# Substitutions in a nanobody against the peroxiredoxin Bcp

The site on this putative bacterial peroxiredoxin, Bcp, poses a problem of mixed chemistry. Lysines and arginines lie among exposed methionines, tyrosines and the backbone of loops and a helix end. A binder has to cover the nonpolar groups while finding partners for the polar groups it takes out of water.

Target sequence: MNKIKAGDKAPIFNAKNQDNKDISLYSFGNKTIILYFYPKDMTKGCTIENKEFSELIKEFDILDAVIIGISPDSIESHKKFITKENLKQMLISDSTKEIANSYGVWVEKSMYGRKYMGILRSTFIIKDGIIKEAFYNVKSSGHAEKILNMLKNF

Starting nanobody (VHH): QVQLQESGGGLVQAGGSLRLSCAASGSTLPIQNVGWYRQAPGKLRELVAAILSSGAEIYADSVKGRFTISRDNAKNTVYLQMNSLKAEDTAVYYCNAMDSDDAEDYEYWGQGTQVTVSS

Modelled complex:
């Protein structure tokens, strides 16, 4: 399977957010969508990434960009995570991993010689249904600022 | 920052037993996945045993049936019970921990504890 790259059509998604509301690729009009995949709520790396996006949310809003985090965790887990860490962005639930699979980020991983499937930390910048940029295997710390600076140069 | 502290190493006669402990500090989050490695002088570091967040246990062939890994989540501590020790088990034993699927950015190592098995 070829990786999604700039210029490709963004795979369509529909999922429920932390408030049990339906969210789709087209829920945001002509706004830029920053869709970031992370492995699991309430882990250290994922907490850092989510908090850093939350801290910059007003700057993204000024650039007419909406921030959407996505993980396999349940709606209830997302609500708890948002409450615990005072997160400001939307989190959507991909419990079936169908969205992650369509974006090519449900991948084989290895730990202590044991193979398992997991989320590849990634971010997609989407506008008008088209991938503007795709970032794979990203680090949690510093990533949100990198995305923001990228948007400022669009 | 998570810090791992090994304890329980020392000198023991062949056929004896030791229990190593790996205690995590510096975070309110429980350690998810823990592995024990060992390194003898002049040899490569090798995995000895691991316990995953799922509870799954992994053992090197050389220690199966002699070593048992276990976890106490209340104490945020992982244990390696080493029975029927052999001279070949002499090494520095290191604790390794990985946060969930973030392993490469959030992998932690202890400083090591010496285990010496005398004949």
């Amino acid at each position: 399977m070829n990786k999604i790259k700039a210029g490709d059509k963004a795979p369509i998604f529909n999922a429920k957010n932390q408030d049990n509301k339906d969210i789709s690729l087209y829920s945001f009009g002509n706004k830029t969508i920053i869709l970031y995949f992370y492995p699991k709520d309430m882990t250290k790396g994922c907490t850092i990434e989510n908090k850093e996006f939350s801290e910059l949310i007003k700057e993204f809003d000024i650039l007419d960009a909406v921030i959407i985090g996505i993980s396999p965790d349940s709606i209830e887990s997302h609500k708890k995570f948002i409450t615990k860490e005072n997160l400001k962005q939307m989190l959507i639930s991909d419990s079936t991993k169908e969205i992650a699979n369509s974006y090519g980020v449900w991948v084989e991983k290895s730990m202590y010689g044991r193979k398992y499937m997991g989320i590849l930390r990634s971010t997609f910048i989407i506008k008008d249904g088209i991938i503007k940029e795709a970032f794979y295997n990203v680090k949690s710390s510093g990533h949100a600022e990198k995305i923001l600076n990228m948007l400022k140069n669009f | 920052q998570v810090q791992l502290q090994e304890s329980g190493g020392g000198l023991v006669q062949a056929g004896g037993s030791l229990r190593l402990s790996c205690a995590a500090s510096g975070s309110t989050l429980p350690i998810q996945n823990v592995g024990w490695y060992r390194q003898a002088p002049g040899k490569l570091r090798e995995l000895v045993a691991a316990i995953l967040s799922s509870g799954a246990e992994i053992y090197a062939d050389s220690v199966k049936g002699r070593f048992t890994i276990s976890r106490d989540n209340a104490k945020n501590t992982v244990y390696l019970q080493m029975n029927s020790l052999k001279a070949e088990d002499t090494a520095v034993y290191y604790c390794n921990a990985m946060d969930s699927d973030d392993a490469e950015d959030y992998e932690y190592w202890g400083q090591g504890t010496q285990v010496t098995v005398s004949s």

All structures and outcomes here are computational predictions, and none comes from an assay. Numbering runs sequentially along each chain, without an antibody scheme. Each design is built on and compared with the incumbent, the best so far.

At the start, the binder surrounds target Y112 with G35, Y37, L47, A50, L52, I58, N96 and M98. Its acidic CDR3 also reaches the helix beginning at target K44 and the nearby R121.

## 1. L29Q, D99Y and D102Y

Modeled together, L29Q, D99Y and D102Y appear to impair binding. In the incumbent, CDR1's L29 rests against target T43 and K44. In CDR3, D99 hydrogen-bonds to the target backbone at K44 and G45, and D102 forms a salt bridge with target R121. The variant has no reliable pose, plausibly because bulky neutral tyrosines cannot replace two carboxylates.

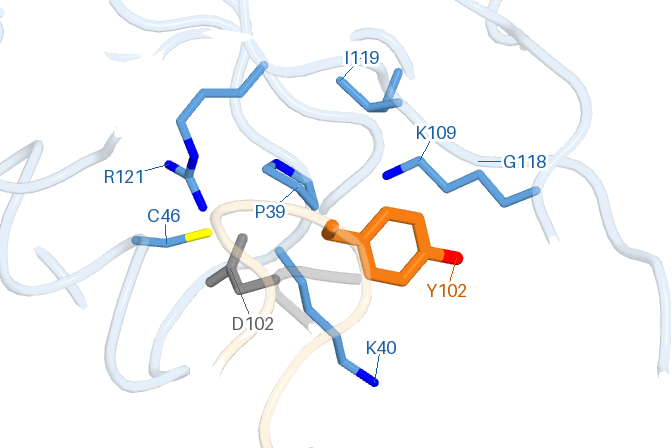
D102Y overlaid on the earlier pose near target C46 and R121, with the old side chain gray, the new one orange and target residues blue. Each close-up shows one of several predicted models, with close polar atoms joined by dashes; the discussion ignores those that don't recur across predictions.

## 2. N33D, I58V and A97P

The predicted effect of N33D, I58V and A97P is much weaker binding. CDR1's N33 lies against target M111, CDR2's I58 covers target Y112 and R114, and CDR3's A97 grazes that tyrosine. No dependable pose emerges. A charge beside methionine, a smaller hydrophobe or a proline-constrained backbone could each be responsible.

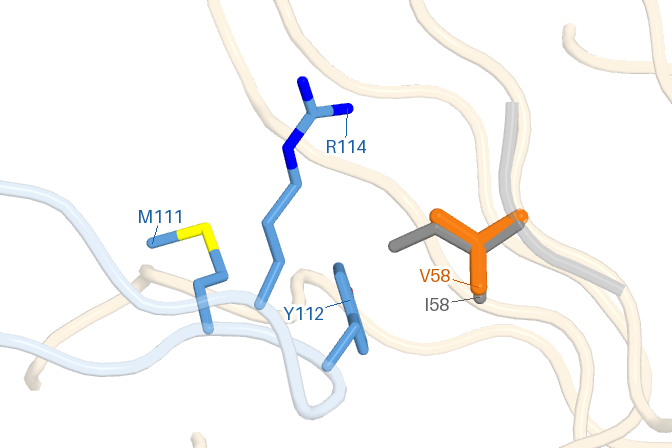
I58V overlaid on the earlier pose beside target M111, Y112 and R114.

## 3. A56I, I58N and E104D

The A56I, I58N and E104D variant is predicted to be better able to bind. In CDR2, I56 lies along target R114, which alanine hardly reached. N58 keeps its own contact with that arginine and trades packing on target Y112 for a hydrogen bond to its backbone.

In CDR3, E104 had no stable partner, whereas the shorter D104 meets target K139 and hydrogen-bonds to both the side chain and backbone of S140. Any of these gains may contribute, and all three substitutions enter the incumbent.

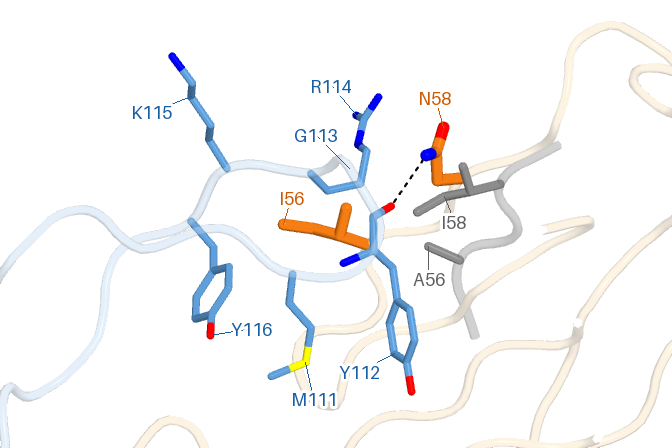
I58N and A56I beside target Y112, R114 and Y116.

## 4. G35V, E57Y and D102Y

In the model, G35V, E57Y and D102Y appear to impair binding severely, leaving no credible pose. The backbone of binder G35 hydrogen-bonds to target Y112, so a side chain here may crowd the ring. Tyrosine at 102 again removes the salt bridge to target R121, while CDR2's E57 has only a marginal contact with target R114 to lose.

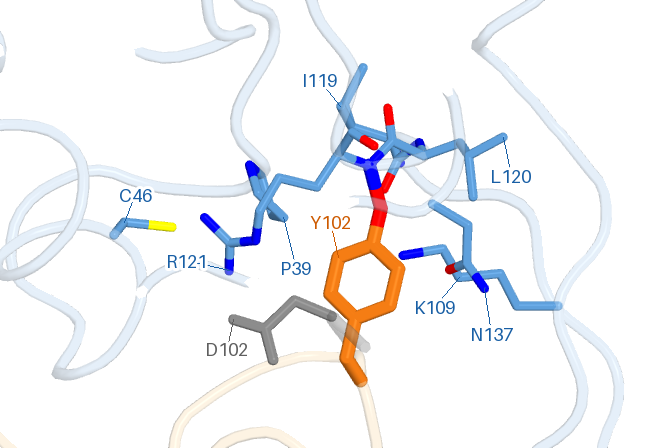
D102Y among target P39, C46, K109 and R121.

## 5. L29W, G35W and Y106S

With L29W, G35W and Y106S, binding is expected to get much weaker. The pose becomes uncertain. Tryptophans replace L29, next to target M42 and T43, and the glycine beside target Y112, where room is probably scarce. Serine is too small to reproduce the way CDR3's Y106 covers target K44, G45 and I48.

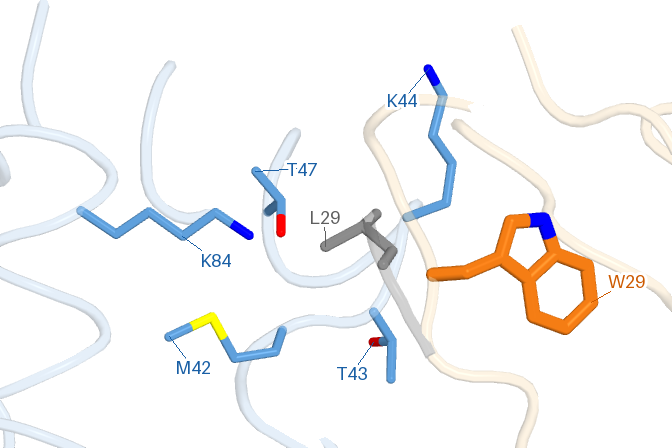
L29W overlaid on the earlier pose near target M42, T43 and K44.

## 6. A97P, D102W and Y108H

The A97P, D102W and Y108H variant is predicted to be far less able to bind, and it cannot be placed with confidence. Binder A97 and Y108 only brush target Y112 and K44, respectively. The clearest loss is the charge pairing of D102 with target R121, although proline may also distort the base of CDR3.

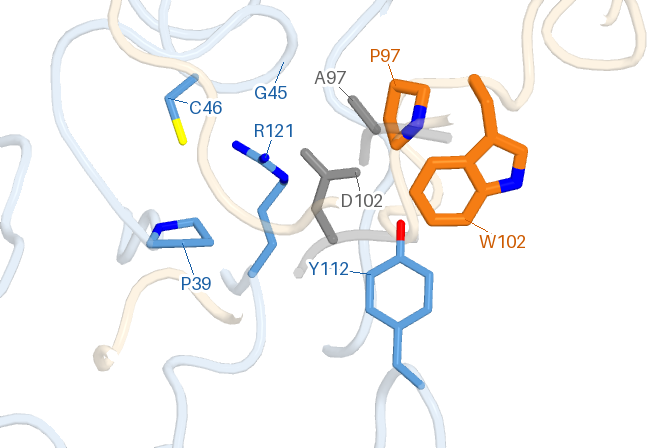
D102W and A97P overlaid on the earlier pose with target C46, Y112 and R121.

## 7. I31F and Q32L

What is modeled here is I31F with Q32L, and the pair appears to impair binding. F31 gains packing on target K40 and M42, but L32 gives up glutamine's hydrogen bond to K40 and its contact with target T43. Binder T28 also loses a hydrogen bond to target K84. The added nonpolar contact seems a poor exchange for these polar ones in CDR1.

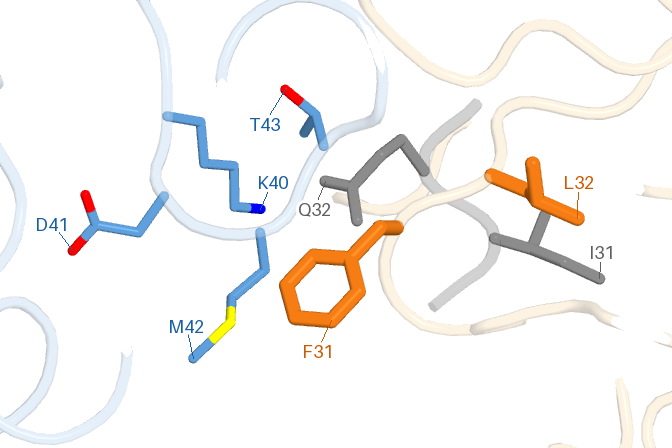
I31F and Q32L beside target K40, M42 and T43.

## 8. P30R, M98I and D104E

The computed effect of P30R, M98I and D104E is weaker binding. R30 finds no lasting partner, and I98 covers target M111 and Y112 as methionine did. E104 loses both hydrogen bonds to target S140, suggesting that an extra methylene misplaces the carboxylate. Several CDR1 contacts also disappear, so the cause is not isolated.

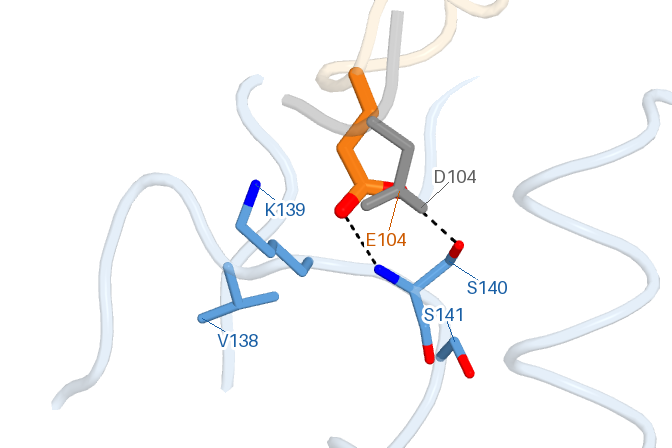
D104E near target K139, S140 and S141.

## 9. L52I and M98I

The L52I and M98I variant is predicted to be better able to bind. CDR2's I52 keeps target M111 and Y116, and CDR3's I98 keeps M111, but both draw back from target Y112. The backbone of binder N33 gains a hydrogen bond to that tyrosine, while T28 and Q32 lose theirs to target K84 and K40. These mixed changes do not clearly explain the result. Both isoleucines are carried forward.

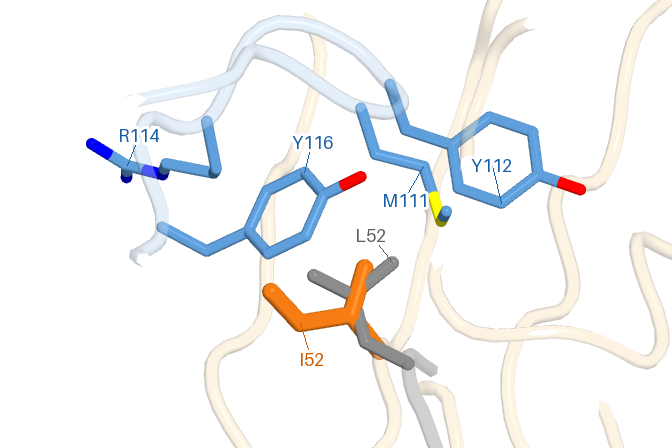
L52I beside target M111, Y112 and Y116.

## 10. D99N and S100V

When modeled, D99N and S100V appear to impair binding greatly, and no trustworthy pose remains. Both positions touch target T43, and D99 also hydrogen-bonds to the backbone of target K44. Backbone NH groups at the start of a helix suit a carboxylate, so even a similarly sized amide may be inadequate. The branched valine could also disturb the loop.

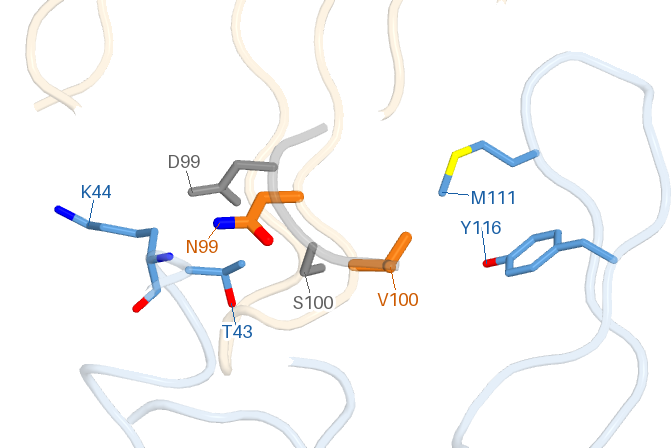
S100V and D99N overlaid on the earlier pose near target T43 and K44.

## 11. T28G, L29F and I52F

The expected effect of T28G, L29F and I52F is weaker binding. F29 extends leucine's contact with target M42 to T43 and T47, and F52 keeps target M111 while exchanging Y116 for Y112 and R114. However, G28 gives up threonine's packing on target M42 and K84, and binder E57 loses a backbone hydrogen bond to target R114. The larger rings apparently do not compensate.

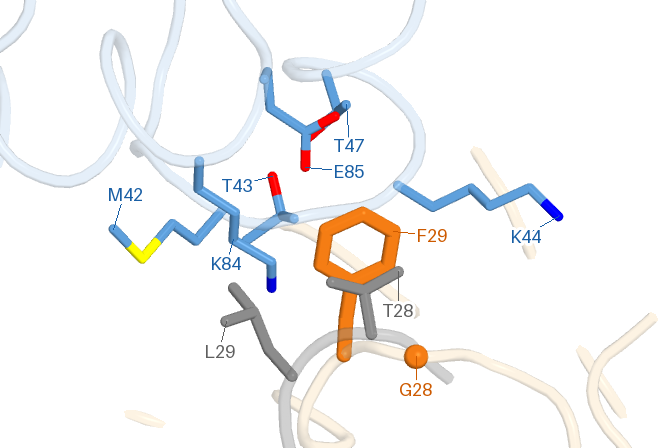
L29F and T28G near target M42, T47 and K84, with the old binder overlaid on the new pose.

## 12. N96Y, D99S and S100K

The N96Y, D99S and S100K variant is predicted to be much less able to bind, with no well-defined pose. N96 hydrogen-bonds to target Y112 through both side chain and backbone, an arrangement a large ring probably disrupts. The other two substitutions remove an acid and add a base near target K44, which may compound the problem.

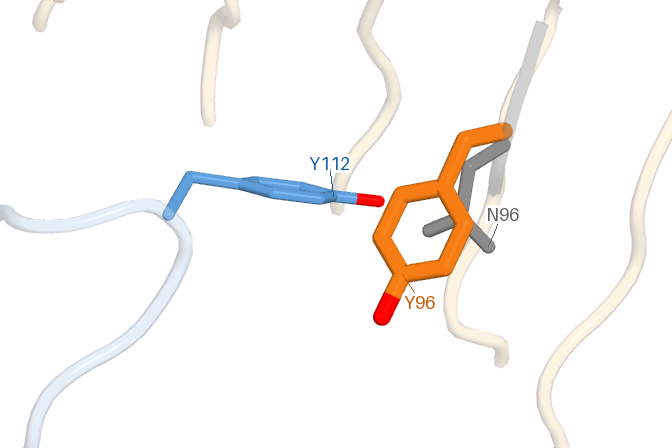
N96Y overlaid on the earlier pose beside target Y112.

## 13. S54N, S100N and D101G

Modeled as a set, S54N, S100N and D101G appear to enhance binding. N100 adds to serine's contact with target T43 a hydrogen bond to it, and also reaches target P39. G101 loses the backbone hydrogen bond that aspartate made to target Y116, but its flexibility may help the loop settle. CDR2's N54 merely skims Y116. Binder I52 and I98 regain target Y112, and all three substitutions join the incumbent.

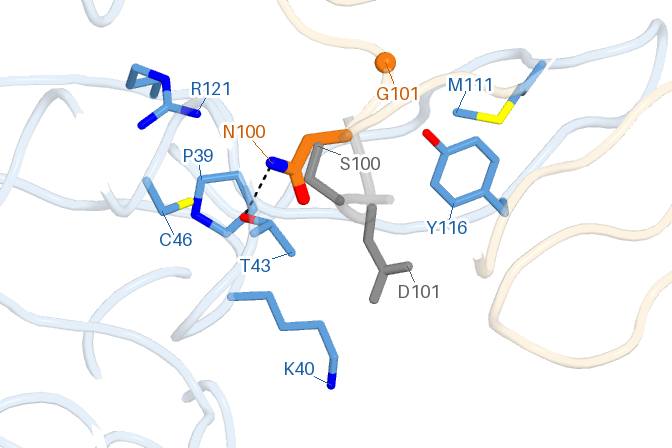
S100N and D101G near target P39, T43 and Y116.

## 14. G35L, N96Y and Y106N

The predicted effect of G35L, N96Y and Y106N is far weaker binding. No convincing pose is found. The first two add bulk where the binder hydrogen-bonds to target Y112, and the third removes the ring lying across target K44, G45 and I48. Two separate parts of the interface are probably disturbed at once.

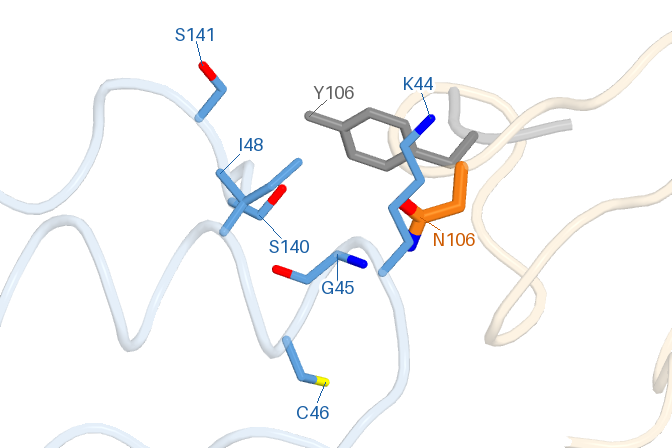
Y106N beside target K44, G45 and I48.

## 15. T28S, G101S and D102H

The T28S, G101S and D102H variant is predicted to be far less able to bind. H102 touches target K109 and M111 and hydrogen-bonds to the backbone of S110, but the salt bridge to target R121 is gone. S28 and S101 make only faint contacts, and binder N33 loses its hydrogen bond to target Y112. The new histidine contacts seem unable to replace the charge pair, though the other losses may matter too.

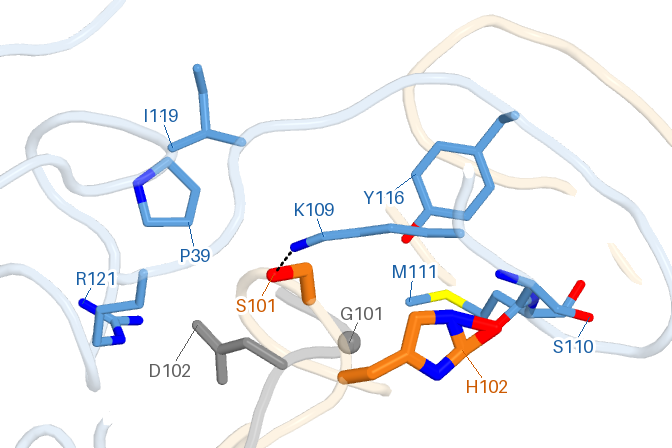
D102H and G101S near target K109, S110, M111 and R121.

## 16. P30R, Q32N and E57I

What is modeled in this case is P30R, Q32N and E57I, and they appear to enhance binding. Neither CDR1 position had a steady partner in the incumbent. R30 now lies against target K40 and M42 and forms a backbone-to-backbone hydrogen bond with M42, despite the like charge of K40. Proline has no NH to donate, which may be relevant, although P30R made no such contact in design 8.

N32 meets target K40 and T43, binder T28 hydrogen-bonds to target K84, and I57 keeps its backbone bond to target R114. This design becomes the incumbent.

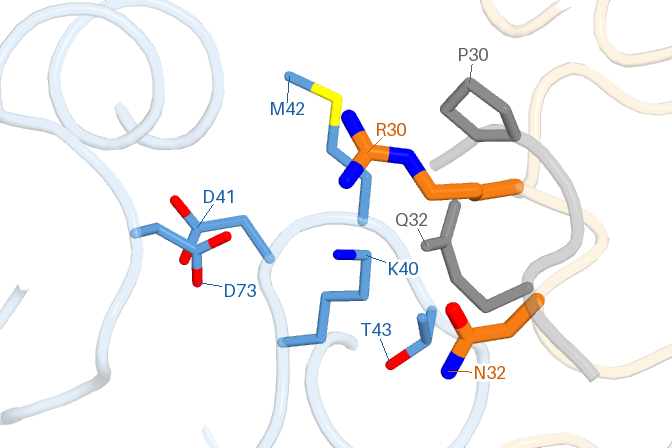
P30R and Q32N near target K40, M42 and T43, with the old binder overlaid on the new pose.

## 17. N54F, G101K and Y108R

With N54F, G101K and Y108R, binding is expected to get weaker. F54 reaches target K97 and W106, and K101 meets target M111, where their predecessors made only slight contacts. But R108 sits close to the positive charge of target K44, and binder N100 loses packing on target T43. Repulsion and a shifted loop may outweigh the gains.

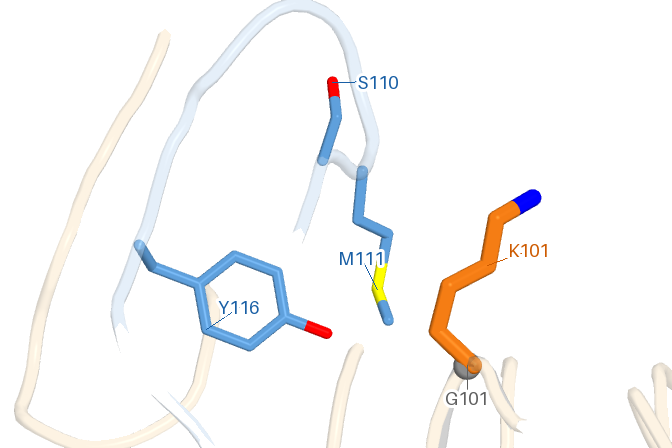
G101K beside target S110, M111 and Y116.

## 18. D99K and G101V

The D99K and G101V variant is predicted to be much less able to bind, and its pose is unresolved. Lysine reverses the charge at the position that hydrogen-bonds to the backbone of target K44 and G45. Valine may also restrict the loop where glycine passes close to target K109, M111 and Y116.

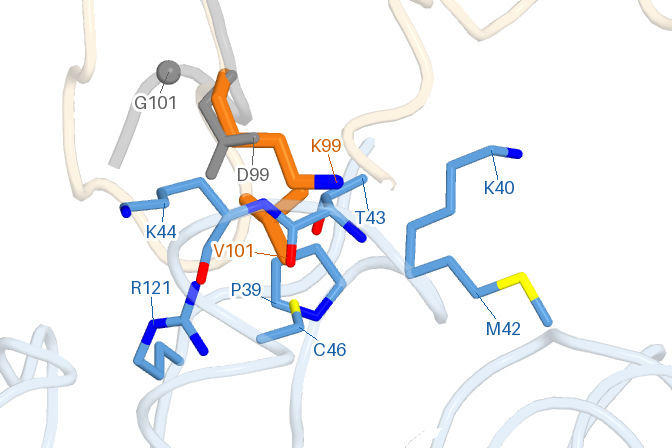
D99K and G101V overlaid on the earlier pose near target P39, T43 and K44.

## The resulting binder

Design 16 is the best overall, combining the substitutions of designs 3, 9, 13 and 16. It has a confidently modeled interface and is predicted to bind far better than the starting nanobody.

Final sequence: QVQLQESGGGLVQAGGSLRLSCAASGSTLRINNVGWYRQAPGKLRELVAAIISNGIINYADSVKGRFTISRDNAKNTVYLQMNSLKAEDTAVYYCNAIDNGDADDYEYWGQGTQVTVSS

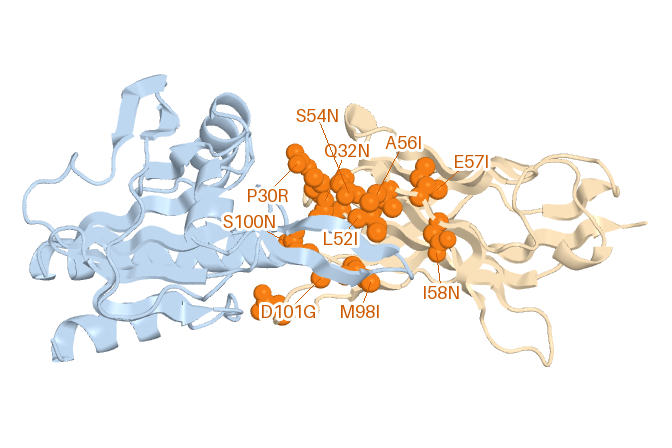
The final complex, with the target pale blue, the binder pale orange and side chains that differ from the start as orange spheres.

## What the predictions favor

No substitution is tested alone, so these preferences are inferred from combinations.

Around target Y112, the predictions favor a close-fitting pocket: glycine at binder position 35, asparagine at 96, and the original Y37, L47 and A50 as walls. Isoleucines at 52, 56 and 98 suit the nonpolar surfaces of target M111, R114 and Y116, while N58 supplies a hydrogen bond to the Y112 backbone.

In CDR3, they favor precisely placed aspartates: D99 at the backbone of target K44 and G45, D102 at target R121, and D104 at target S140 and R121. Every design replacing D99 or D102 fares worse, whereas D101 can give way to glycine. Binder N100 offers a small polar partner for target T43, and Y106 an aromatic cover for the adjoining helix. In CDR1, polar residues at 28, 30 and 32 suit target K84 and the stretch from K40 to T43.

The models argue against bulk at binder positions 35 and 96, proline at 97, a small residue at 106, a longer acid at 104, and positive charge near target K44. Extra aromatic packing is not favored when it comes at the cost of existing hydrogen bonds or salt bridges.